# Designing a minibinder against an HTH hxlR-type protein

The target was an HTH hxlR-type domain-containing protein from Actinomycetota.

Target sequence: MTSPHAFPLAELPGRPCPIAAALEIVGERWALLVIREIALGATHFTDIVRGTGAPRDRIAARLKALENADVVTRSQYQSAPPRYEYRLTASGEALIPVLDALLAWGKAHAVALDDPDRQRRYPSMTKSKDKR

Starting binder sequence: MKTEKQKFAALVKALAIFKLEKGYLSKETFREELGEDLGLSEDTEITPESVREMDFEGLSDAALAEIYDFLSYFDLDDDEYAEVYEIAEELLQ

Every structure and binding outcome here was predicted from modelled complexes, and none was measured.

## The binder loop beside target Phe45

The first candidate carried p.Asp75Val, replacing a binder loop aspartate that rested against target Phe45. The substitution was expected to hurt badly, and the binder could no longer be placed reliably on the target. Valine would ordinarily suit an aromatic neighbour, so that contact did not explain the loss; perhaps the aspartate helped shape the loop.

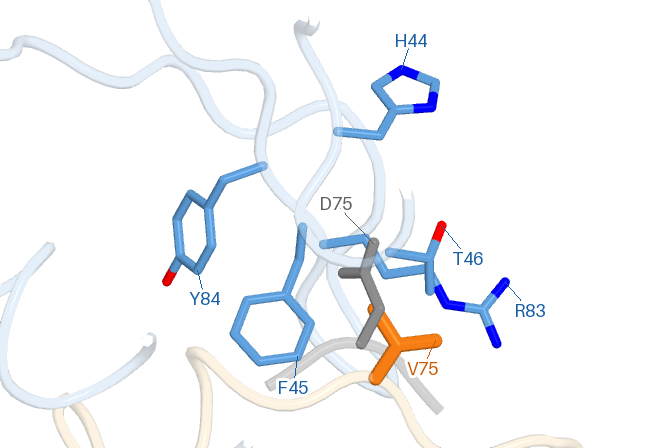
Binder p.Asp75Val, with the old side chain gray, the new one orange, and target residues including Phe45, Thr46 and Arg83 blue. Throughout, dashed lines are the polar contacts of just the one model drawn; the text goes by what most predictions agree on, which may be fewer bonds.

Next door, p.Phe74Lys replaced a ring that lay against target Phe45, Arg56, Asp57 and Ala60. This candidate was far inferior by the score to the template, the best design so far. It had no dependable binding mode, probably because a positive charge suited neither the nonpolar surface nor nearby target Arg56.

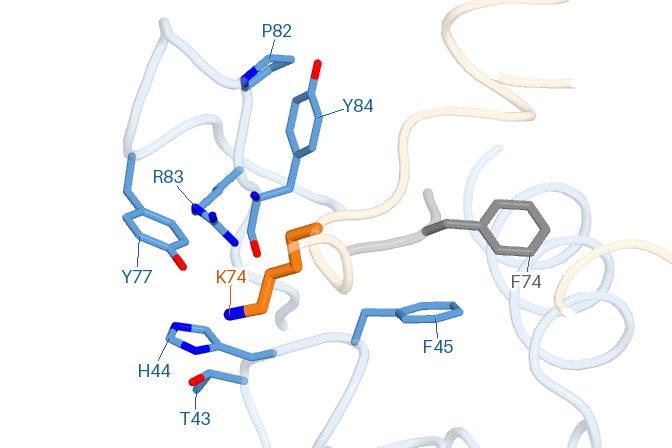
Binder p.Phe74Lys, laid onto the template's pose, near target His44, Phe45 and Tyr84.

Another candidate combined p.Asp75Asn, beside target Phe45, with p.Tyr81Phe, at a helix 5 tyrosine touching target Pro81. Together they were expected to hurt severely, and the modelled complex became uncertain. Both kept roughly the original shape, so the lost charge or hydroxyl may have mattered, but their effects could not be separated.

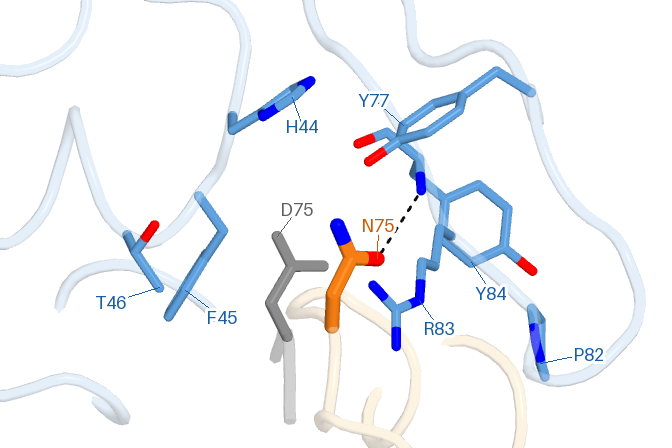
Binder p.Asp75Asn near target Phe45, Thr46 and Arg83.

## Along the target helix from Arg56 to Lys64

The substitution p.Phe70Val shrank a helix 4 residue covering target Ala60, Ala61 and Lys64, while p.Tyr85Leu changed a helix 5 residue with no lasting target contact. By the score, the pair was greatly inferior. No trustworthy pose emerged. Alanines leave room for a large partner, and valine may have been too short to fill it.

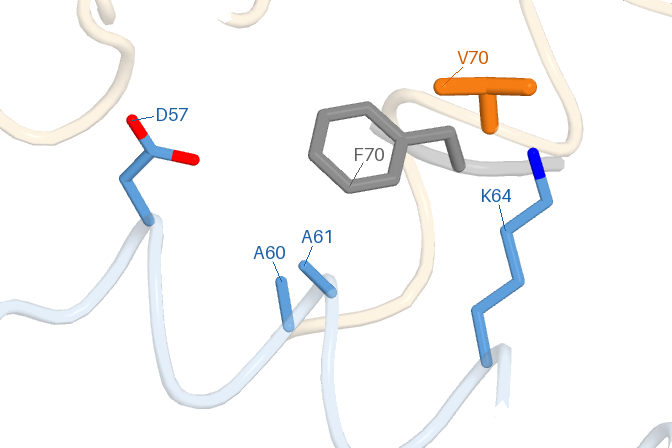
Binder p.Phe70Val opposite target Ala60, Ala61 and Lys64.

In binder helix 2, p.Glu33Asp shortened the side chain that formed a salt bridge with target Lys64. This was expected to hurt a great deal, and it left the binder's placement unresolved. Since the charge was unchanged, the likely causes were shorter reach or aspartate's poorer fit in a helix.

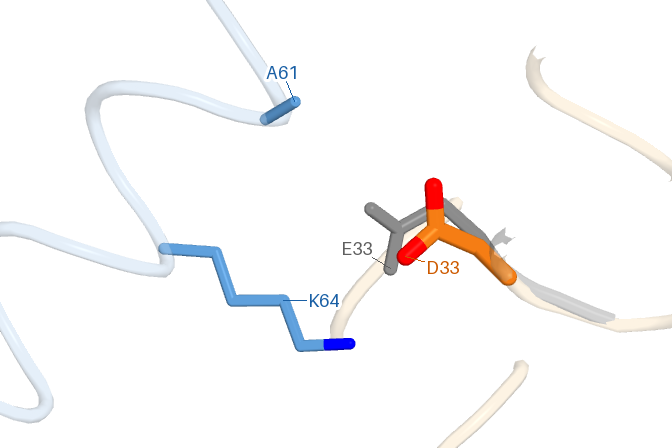
Binder p.Glu33Asp, laid onto the template's pose, with target Ala61 and Lys64.

With p.Phe74Leu, an aliphatic side chain replaced the ring that met target Phe45, Arg56, Asp57 and Ala60. The result was inferior by the score. Leucine only grazed target Phe45 and Arg56, suggesting that hydrophobicity was insufficient here without a matching shape.

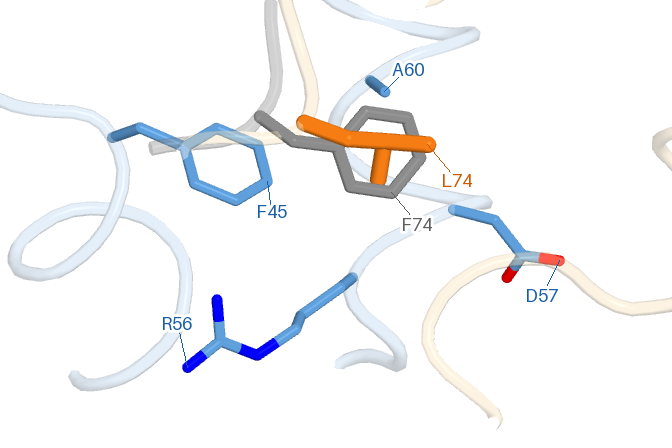
Binder p.Phe74Leu among target Phe45, Arg56, Asp57 and Ala60.

The next candidate paired p.Phe74Arg, at that same site, with p.Tyr73Lys. Binder Tyr73 had nestled against target Ala60, Leu63, Lys64, Arg74 and Tyr86, with a hydrogen bond to Glu67 and a backbone hydrogen bond to Tyr86. The combination was expected to hurt heavily, and no clear docking remained. Putting positive charges where rings had met a partly nonpolar, already basic surface was probably costly.

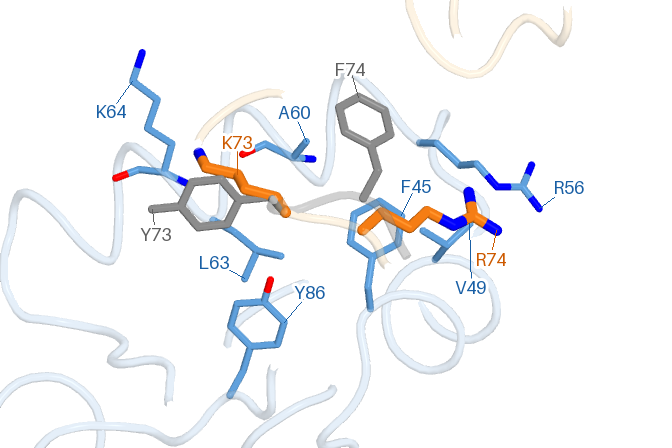
Binder p.Tyr73Lys and p.Phe74Arg, laid onto the template's pose, near target Phe45, Arg56, Leu63 and Tyr86.

The loop substitution p.Leu25Asp changed a leucine that only brushed target Asp57. It proved far inferior by the score, with no reliable pose to inspect. Repulsion between the aspartates was one plausible cause, and lost hydrophobic support for the binder loop was another.

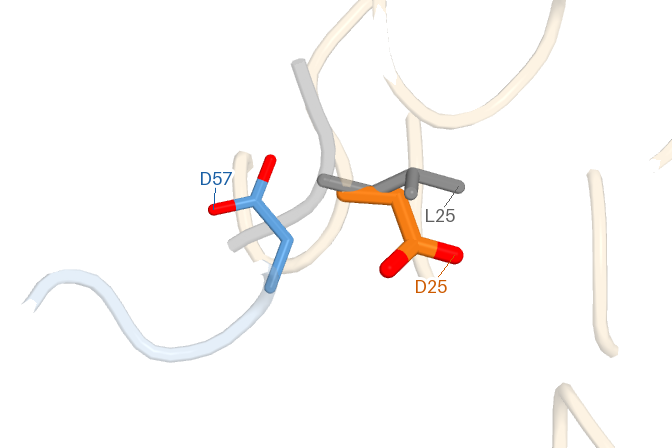
Binder p.Leu25Asp beside target Asp57.

## Binder helix 5 and the target loop around Pro81

Then p.Tyr85Leu was tried alone, at the tyrosine that made no persistent contact with the target. It was expected to help, and this candidate became the template. Leucine also stayed clear of the target, but binder Tyr81 gained contact with target Ala80, and binder Ser72 traded its hydrogen bond to target Arg74 for contact with target Pro82. The benefit was presumably indirect. It also pointed to p.Phe70Val as the damaging half of the earlier pair.

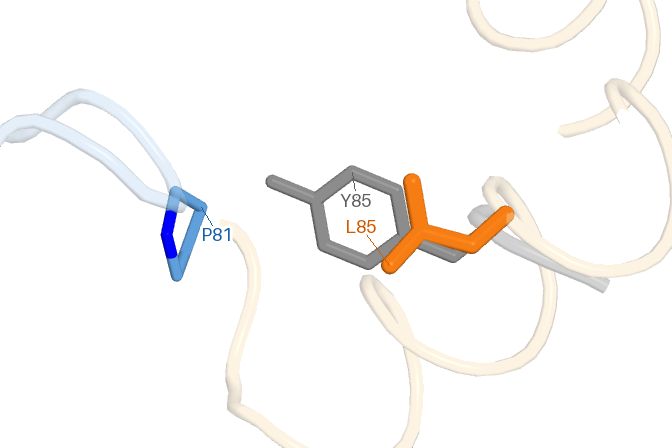
Binder p.Tyr85Leu with target Pro81.

## Around target Asp57, Arg58 and Arg74

One candidate joined p.Thr29Ile and p.Phe74Ile. The helix 2 threonine had hydrogen-bonded to target Asp57 and Arg58, and the phenylalanine had touched target Phe45, Arg56, Asp57 and Ala60. Superior by the score, the pair was carried forward. Binder Ile29 lay against target Asp57 and Arg58, and binder Ile74 kept all the ring's partners, although binder Glu32 lost its salt bridge to target Arg58. Isoleucine, branching nearer the backbone, may have fitted position 74 better than leucine had, but neither substitution could be credited alone.

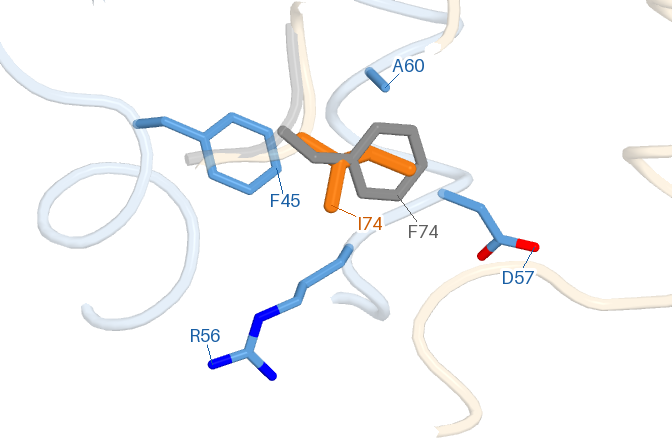
Binder p.Phe74Ile among target Phe45, Arg56, Asp57 and Ala60.

Next came p.Leu25Val, at the leucine skimming target Asp57, with p.Asp69Asn, at a helix 4 aspartate salt-bridged to target Arg74. Jointly they were expected to help, and both entered the template. Valine settled against target Asp57, and asparagine hydrogen-bonded to target Arg74, as did binder Ser72 once more. Binder Glu33 and Tyr81 picked up target Ala61 and Pro82, respectively, while binder Ser72 left target Pro82 and binder Ile74 left target Asp57. A small reseating of the interface may have produced the gain, with each substitution's share unknown.

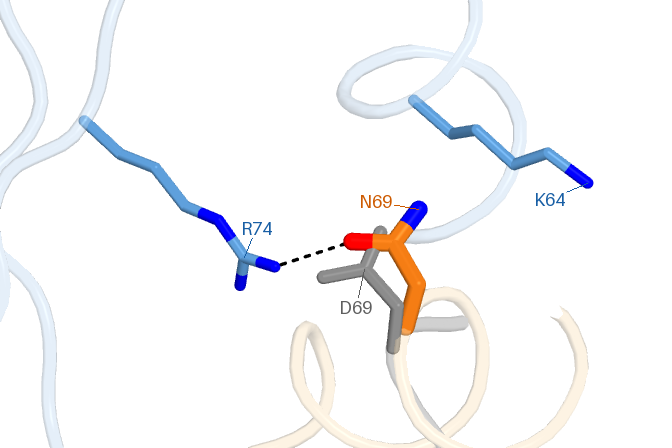
Binder p.Asp69Asn near target Lys64 and Arg74.

In helix 4, p.Ser72Leu replaced a serine that now hydrogen-bonded to target Arg74 and touched target Tyr84. The candidate came out inferior by the score. Leucine contacted target Pro82 and Tyr84, but the hydrogen bond vanished and binder Phe70 lost touch with target Lys64. A small polar side chain apparently suited this spot better.

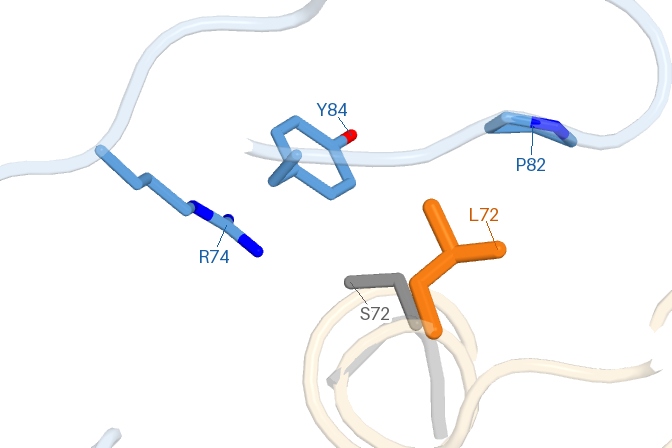
Binder p.Ser72Leu with target Arg74, Pro82 and Tyr84.

The substitution p.Ile29Val trimmed the side chain on target Asp57 and Arg58, while p.Tyr73Glu removed the tyrosine that hydrogen-bonded to target Glu67 amid Ala60, Leu63, Lys64, Arg74 and Tyr86. The two were expected to hurt greatly, and no convincing complex formed. Losing the ring and bringing an acid toward target Glu67 seemed the likelier cause, though the valine was never tested separately.

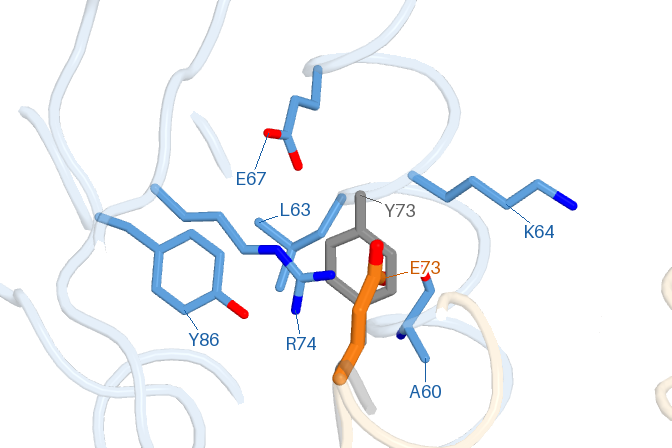
Binder p.Tyr73Glu, laid onto the template's pose, near target Leu63, Lys64, Glu67 and Tyr86.

## The binder's amino terminus and polar contacts

At the start of the chain, p.Met1Gly replaced a methionine with no stable target contact. It was expected neither to help nor to hurt, so the template stayed. Glycine made no lasting contact either, consistent with a position away from the interface.

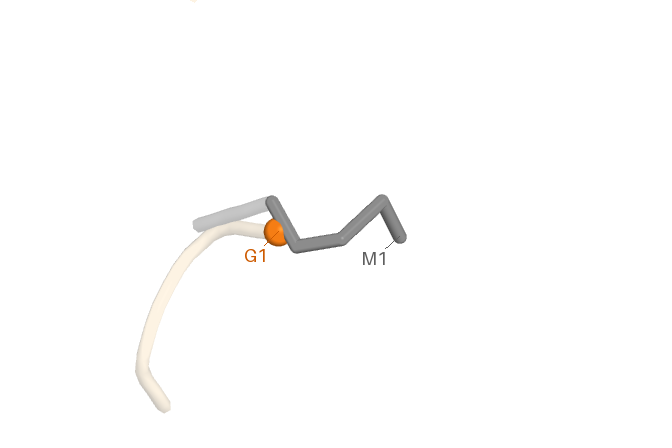
Binder p.Met1Gly, with no target residue near enough to draw.

Back in helix 4, p.Asn69Leu removed the amide that hydrogen-bonded to target Arg74. The candidate was about level by the score and was not adopted. Leucine scarcely reached that arginine, but binder Ser72 gained a backbone hydrogen bond to it, which may have compensated.

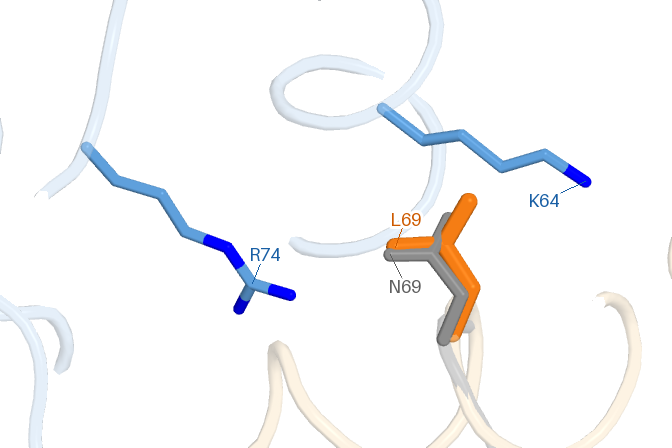
Binder p.Asn69Leu near target Lys64 and Arg74.

In helix 2, p.Glu28Ser replaced a glutamate salt-bridged to target Arg58. It was expected to make little difference, and the template kept its glutamate. Serine held no steady target contact, suggesting that the bridge contributed little, as is common for charge pairs exposed to water.

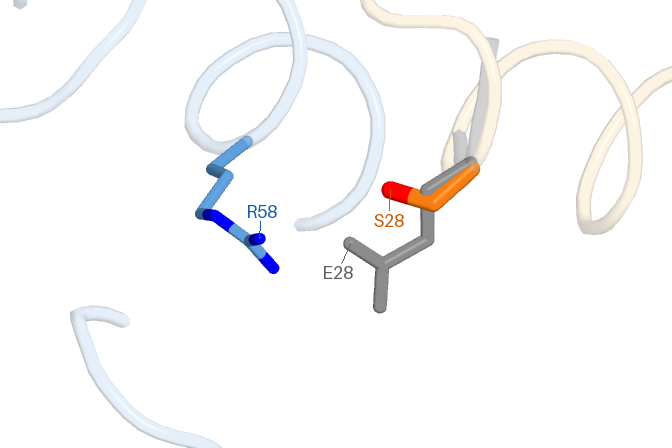
Binder p.Glu28Ser with target Arg58.

## The interface as a whole

The best design carried p.Leu25Val, p.Thr29Ile, p.Asp69Asn, p.Phe74Ile and p.Tyr85Leu. It was far superior to the start by the score, and its interface was predicted with confidence.

Final binder sequence: MKTEKQKFAALVKALAIFKLEKGYVSKEIFREELGEDLGLSEDTEITPESVREMDFEGLSDAALAEIYNFLSYIDLDDDEYAEVLEIAEELLQ

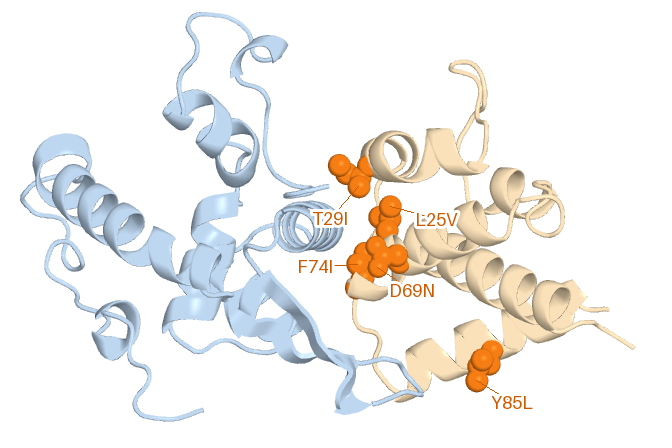
The final complex, with the target pale blue, the binder pale orange, and side chains that differ from the start as orange spheres.

The predictions favored aromatic side chains at binder positions 70 and 73, covering the target helix around Ala60 and Lys64, with Tyr73 hydrogen-bonding to target Glu67. Binder position 74 called for a well-fitting hydrophobe against target Phe45 and Arg56, either isoleucine or phenylalanine. Near target Asp57 and Arg58, the best model used binder Val25 and Ile29, each introduced as half of a pair, beside untested hydrogen bonds from binder Tyr24 and Ser26.

Among the binder's polar residues, the predictions favored a full-length Glu33 for target Lys64, a small Ser72 for target Arg74, and Asp75 in the loop. Binder Tyr81 lay along target Ala80 to Pro82, and leucine was preferred to tyrosine at nearby binder position 85. Binder positions 1, 28 and 69 tolerated the changes tried. The choices to avoid in the binder were positive charge or leucine at 74, aspartate at 25 or 33, leucine at 72, valine at 75 and, on less direct evidence, loss of the ring at 70 or 73.